The target is a bacterial protein of the GIY-YIG nuclease family. Its binding site is built mostly from helices and strands, with a patch of aromatic and aliphatic side chains bordered by charged ones.

Target sequence: MFEERFSNWSVWSKRNELAGVRYPGIYVCAIGLGIEHGEPFSWRNEVVYIGMTNSKAGLKGRLQQFDRTWVGAPKHGGADRVRYKHQDYDALLKQLFVAVASFECSVTSNEPGDLRVMGEVAKFEYECMARFVEEHGELPEFNNKKASPKYSLTVARGS

The starting design is an 88-residue minibinder: MSAPERAEAIIREILGDDDDGDDDEVDAKLTDAAVARAARKYVPGNGELVADIVRRVSEARDRGDHKELSARDKRFALLLMLRFILRQ

Every structure and every effect on binding described here comes from computation, not from experiment.

The binder meets the site mainly through its helix 6. Its Phe76, Ala77, Leu79, Leu80, Met81 and Phe84 cover a nonpolar surface that includes the target's Phe66, Trp70, Leu92 and Phe142. Around them, binder Arg72, Asp73 and Arg83 form salt bridges with target Glu125, Arg62 and Glu141, respectively. All swaps are made in the binder, and each trial is compared with the best design so far, initially the starting design.

Trial 1 changes proline 4 to valine and phenylalanine 84 to tyrosine, for a large predicted loss. Pro4, in helix 1, has no lasting contact with the target, whereas Phe84 rests against target Ile31 and Leu92. Tyrosine adds a hydroxyl that may be costly to bury there, but the variant cannot be placed reliably on the target, and the effects of the two swaps cannot be separated.

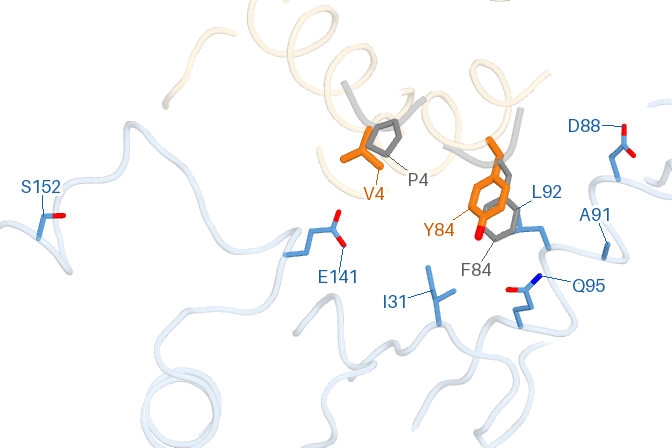
Phenylalanine 84 to tyrosine, made with proline 4 to valine, with the old side chain gray, the new one orange, and target residues including Ile31 and Leu92 blue. Throughout, dashed lines are the polar contacts of just the one model drawn; only those that persist from model to model count as bonds in the text.

Trial 2, aspartate 65 to glutamine with phenylalanine 84 to methionine, is predicted to bind much more weakly. Binder Asp65, in helix 5, has no steady partner at this stage. Methionine keeps position 84 nonpolar but replaces a broad, rigid ring with a flexible chain, which may cover target Ile31 and Leu92 less well. The new contacts are uncertain, and either swap could contribute.

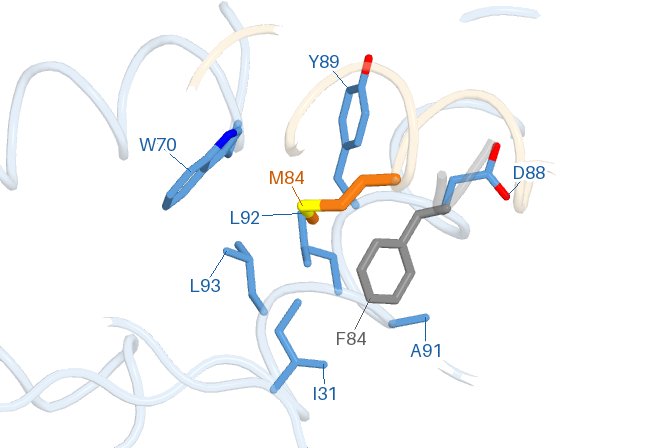
Phenylalanine 84 to methionine, overlaid on the earlier pose, near target Ile31, Trp70 and Leu92.

In trial 3, alanine 77 to isoleucine is computed to be unfavorable. The alanine's methyl group sits against target Phe66. No dependable arrangement emerges for the variant, but a reasonable inference is that a bulky, branched side chain does not fit where the helix comes this close.

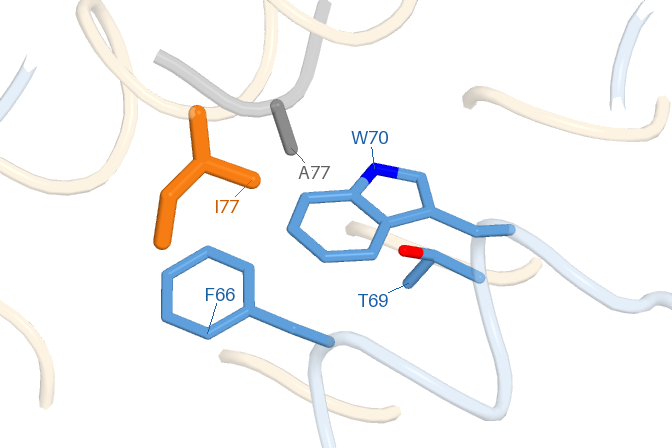
Alanine 77 to isoleucine, overlaid on the earlier pose, with target Phe66, Thr69 and Trp70.

Trial 4 combines aspartate 65 to leucine with leucine 79 to methionine, and predicted binding is reduced. Of the original pair, only Leu79 consistently touches the target, at Phe142. Methionine may match that ring less well, although the variant's position is unresolved and the swap at 65 could also matter.

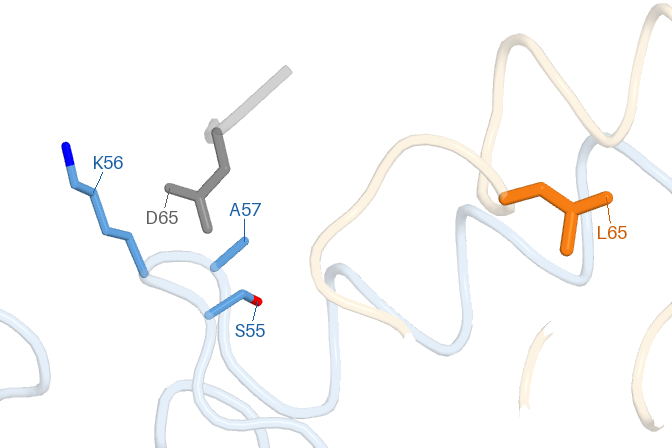
Aspartate 65 to leucine, overlaid on the earlier pose, with target Ser55, Lys56 and Ala57.

Arginine 83 to serine, in trial 5, is predicted to weaken binding greatly. The arginine pairs its charge with target Glu141 and also lies against target Phe142. Serine is short and neutral, so it probably does neither job, though its contacts cannot be assigned with confidence.

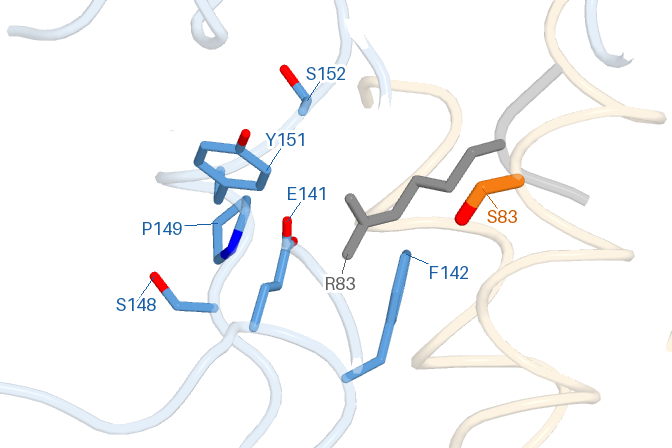
Arginine 83 to serine, overlaid on the earlier pose, near target Glu141 and Phe142.

Trial 6 changes arginine 56 to glutamine and leucine 80 to arginine, and is computed to be strongly unfavorable. Binder Arg56, in helix 4, hydrogen bonds to the backbone of target Trp70, close to the like charge of target Lys85. Binder Leu80 nestles among target Trp70, Leu92 and Phe142. Burying a charge there is a plausible cause, but with two swaps and no trustworthy model of the complex, that remains an inference.

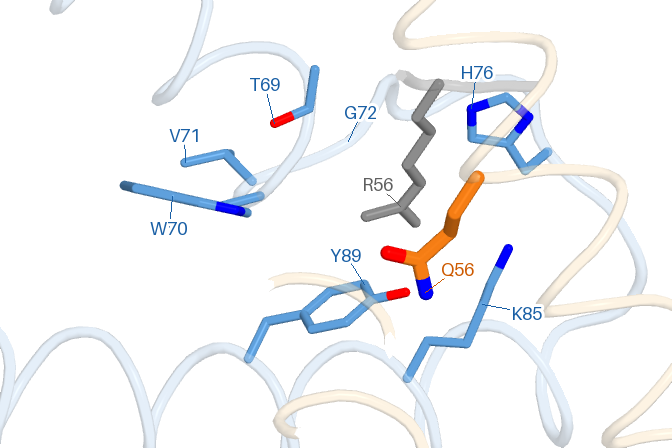
Arginine 56 to glutamine, overlaid on the earlier pose, near target Trp70, Lys85 and Tyr89.

Trial 7, methionine 81 to leucine, gives a predicted loss. Met81 leans on target Trp70, while the leucine's placement is uncertain. Both are nonpolar, so shape may be the issue: methionine's longer, unbranched chain can adapt to an indole ring in ways leucine cannot.

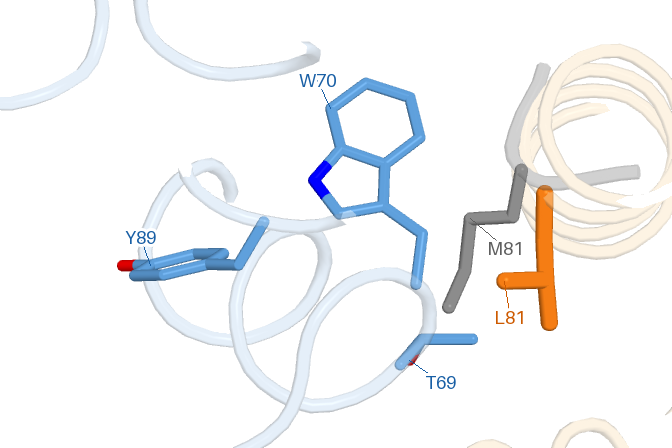
Methionine 81 to leucine, with target Thr69, Trp70 and Tyr89.

Trial 8, histidine 66 to phenylalanine, is predicted to bind much more tightly. The histidine, in binder helix 5, makes no steady contact, but the phenylalanine settles against target Thr69. A less polar ring plausibly suits the threonine's methyl group. The binder also shifts, gaining hydrogen bonds from its Arg56 to target Tyr89 and from its Asp65 backbone to target Gln65, while its Met81 leaves target Trp70. Some of the benefit may come from this repositioning. The swap is carried forward in the best design so far.

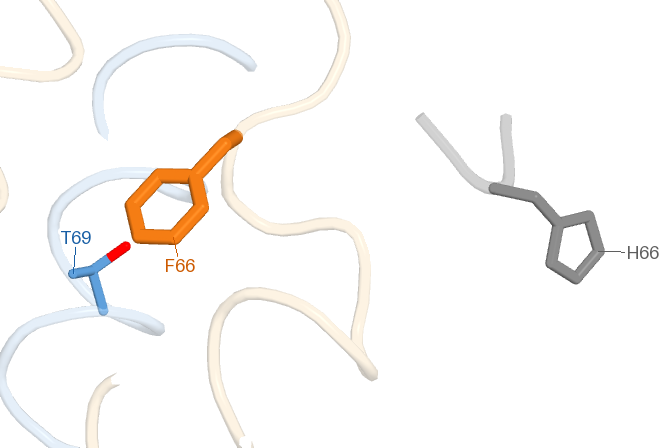
Histidine 66 to phenylalanine beside target Thr69, with the old binder overlaid on the new pose.

In trial 9, aspartate 52 to arginine sharply reduces predicted binding. Neither side chain at this helix 4 position holds a steady contact with the target. The charge is reversed and the binder moves, but the contacts do not explain the loss.

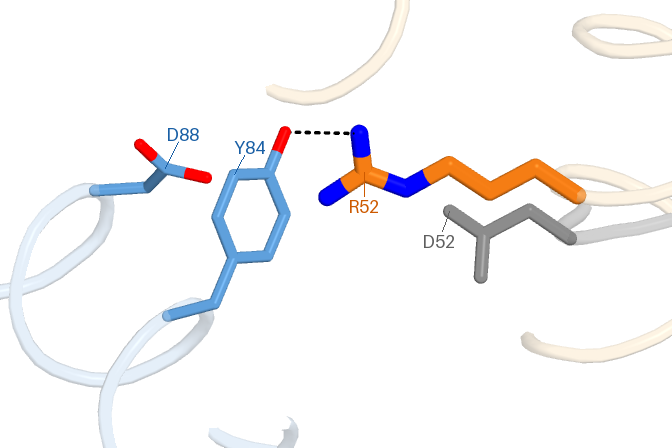
Aspartate 52 to arginine, with target Tyr84 and Asp88.

Trial 10 pairs aspartate 52 to arginine with arginine 63 to threonine, for a large predicted gain. Arg52 only grazes target Gln87. The old Arg63, in a binder loop, hydrogen bonds to the backbone of target Arg68 but sits near the positive charge of target Arg81; the smaller, neutral Thr63 fits against target Gly72. Binder Ala60, Asp65 and Leu69 gain packing against target Thr69, Gln65 and Phe66, respectively. Meanwhile, binder Arg56 parts from target Tyr89, and the Asp65 backbone hydrogen bond is lost.

This variant differs from trial 9 only at position 63, so the threonine swap accounts for the difference between them, perhaps by relieving charge repulsion and letting the loop settle. Whether Arg52 helps in its company is unknown. Both swaps are carried forward in the best design so far.

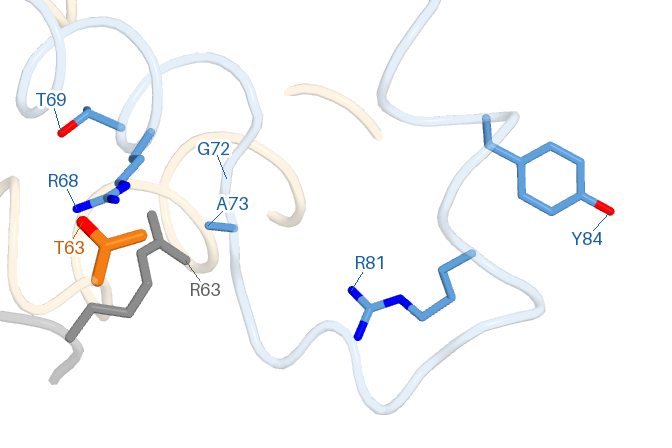
Arginine 63 to threonine, near target Arg68, Gly72 and Arg81.

Trial 11 changes lysine 29 to alanine and methionine 81 to leucine, and is predicted to bind far more weakly. Lys29, in helix 2, has no regular target partner, while Met81 again touches target Trp70 in the best design so far. The variant has no well-defined placement. The loss agrees with trial 7, though the swap at 29 may add to it.

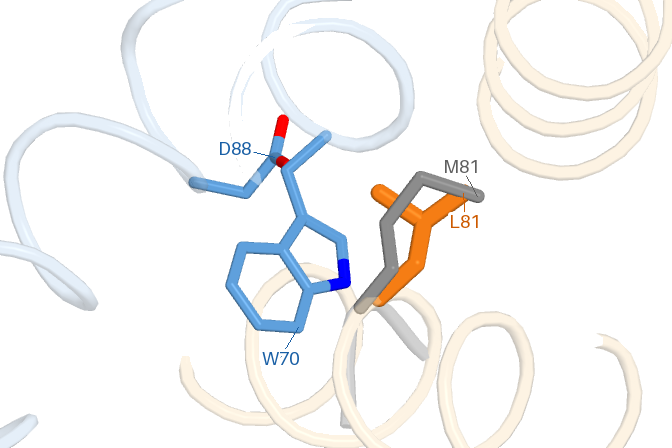
Methionine 81 to leucine, overlaid on the earlier pose, with target Trp70 and Asp88.

Arginine 83 to methionine, in trial 12, is computed to be highly unfavorable. Methionine could in principle keep the arginine's contact with target Phe142, but it cannot form the salt bridge to target Glu141. Its actual contacts are unresolved. Taken with the serine result, this suggests that length alone is not enough and that the charge matters.

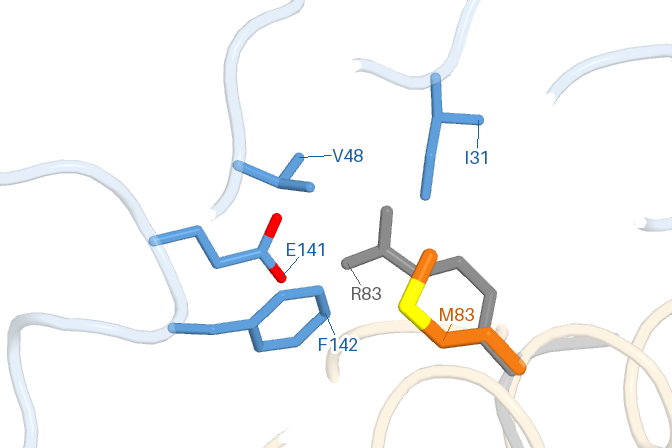
Arginine 83 to methionine, overlaid on the earlier pose, near target Glu141 and Phe142.

Trial 13, leucine 69 to methionine, brings a large predicted loss. Leu69 lies in the binder loop before helix 6, tucked against target Gln65 and Phe66. The variant cannot be positioned with confidence, but sensitivity to so mild a swap suggests that leucine's compact, branched shape is important here.

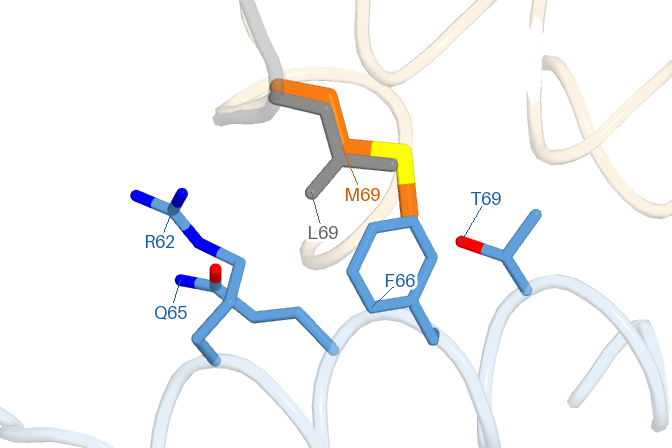
Leucine 69 to methionine, overlaid on the earlier pose, with target Arg62, Gln65, Phe66 and Thr69.

Trial 14 joins glutamate 59 to aspartate with leucine 69 to lysine, and predicted binding is greatly reduced. From binder helix 4, Glu59 lies against target Arg81 and Lys85 and forms salt bridges with them. Aspartate keeps the charge with less reach, while lysine brings a charge to the spot beside target Phe66. Either could be costly, and there is no reliable structure to help distinguish them.

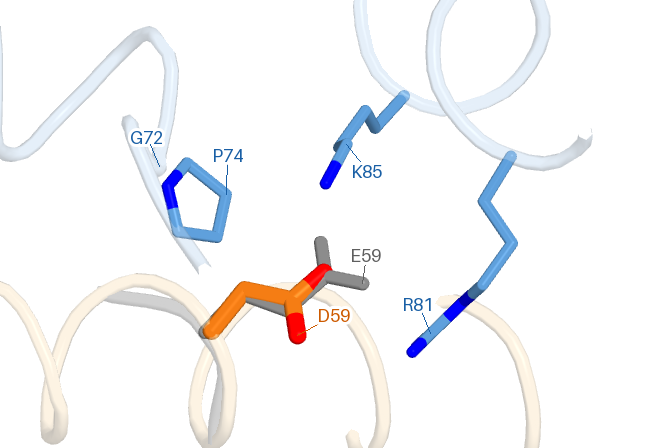
Glutamate 59 to aspartate, overlaid on the earlier pose, near target Arg81 and Lys85.

In trial 15, arginine 56 to leucine is predicted to weaken binding markedly. In the best design so far, this arginine hydrogen bonds to the target's Trp70 backbone, runs alongside its Lys85 and pairs with its Asp88. Leucine merely brushes target His86. The binder shifts, and its Glu59 loses the salt bridge to target Arg81, so the arginine's polar contacts appear to help hold helix 4 in place.

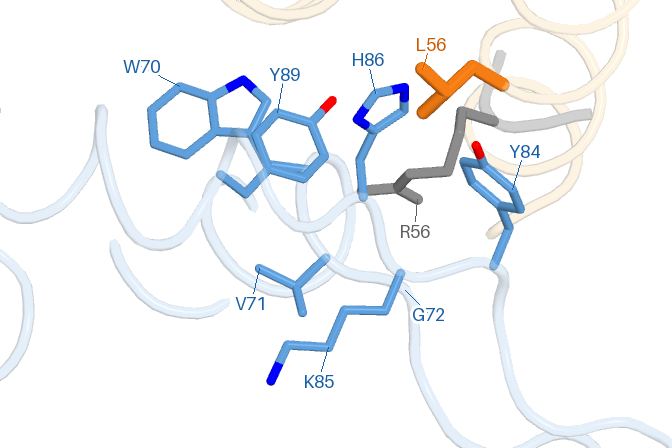
Arginine 56 to leucine, near target Trp70, Lys85 and His86.

Trial 16, phenylalanine 76 to aspartate, is computed to be very unfavorable. Phe76 sits in the heart of the site, among target Cys29, Tyr49, Phe66, Trp70 and Phe142. No clear binding arrangement is found for the variant. Aspartate would probably leave much of this pocket empty while taking a charge out of water.

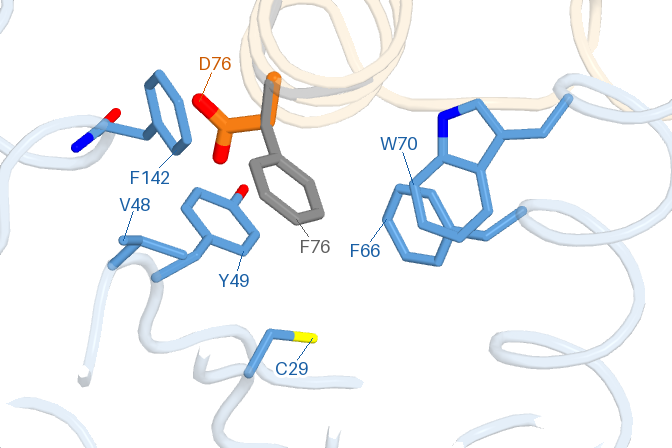
Phenylalanine 76 to aspartate, overlaid on the earlier pose, among target Cys29, Tyr49, Phe66, Trp70 and Phe142.

Trial 17 changes leucine 69 to lysine and methionine 81 to glutamine, with a large predicted loss. Leu69 ordinarily meets target Gln65 and Phe66, and Met81 meets target Trp70. Both replacements put polar groups where nonpolar ones cover aromatic rings. That mismatch is a likely reason, although the new contacts are uncertain and neither swap is tested alone.

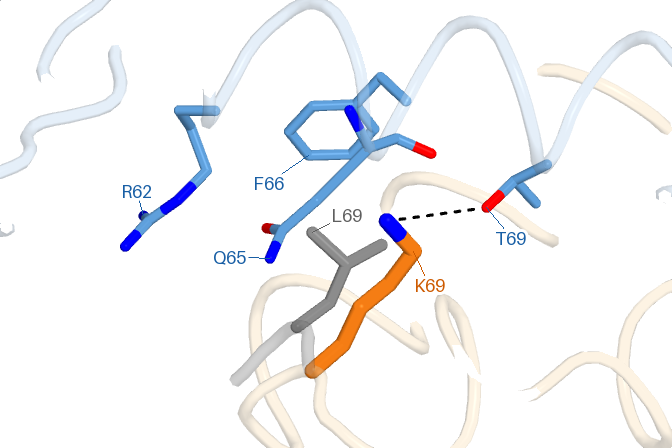
Leucine 69 to lysine, with target Arg62, Gln65, Phe66 and Thr69.

The best design overall is that of trial 10, which carries aspartate 52 to arginine, arginine 63 to threonine and histidine 66 to phenylalanine. It is predicted to bind much more tightly than the starting design, and its interface is modelled with confidence.

Final sequence: MSAPERAEAIIREILGDDDDGDDDEVDAKLTDAAVARAARKYVPGNGELVARIVRRVSEARDTGDFKELSARDKRFALLLMLRFILRQ

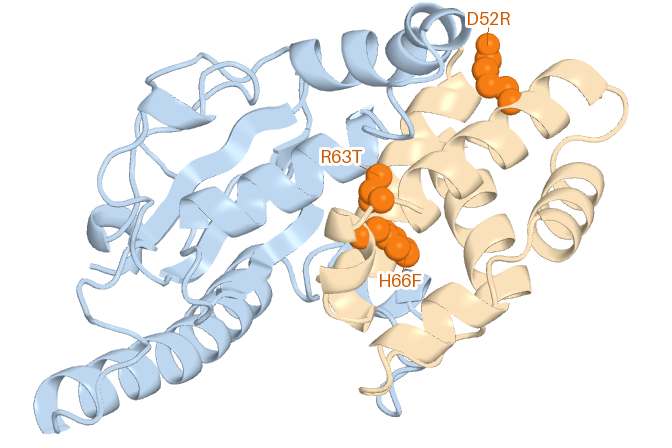
The whole final complex, with the target pale blue, the binder pale orange and the side chains that differ from the start as orange spheres.

Against this target, the predictions favor a helix with a closely fitted nonpolar face. Binder Phe76 and Leu80 fill the aromatic center, with a small alanine at 77, a flexible methionine at 81 and a leucine at loop position 69. Leu79 and Phe84 extend that face, though the evidence for them, as for Leu80, comes from paired swaps. At the edge, the predictions favor phenylalanine at binder position 66, against target Thr69, and a small, neutral threonine at 63, at least alongside Arg52.

Around this core, they favor complementary charges with enough reach: binder Arg83 for target Glu141, Arg56 for target Asp88 and the Trp70 backbone, and probably Glu59 for target Arg81 and Lys85. Binder Arg72 and Asp73 also form salt bridges, but no trial varies them. The changes to avoid, by these predictions, are putting charged or polar groups on the nonpolar face, adding bulk at 77, removing the arginine at 56 or 83, and treating leucine and methionine as interchangeable.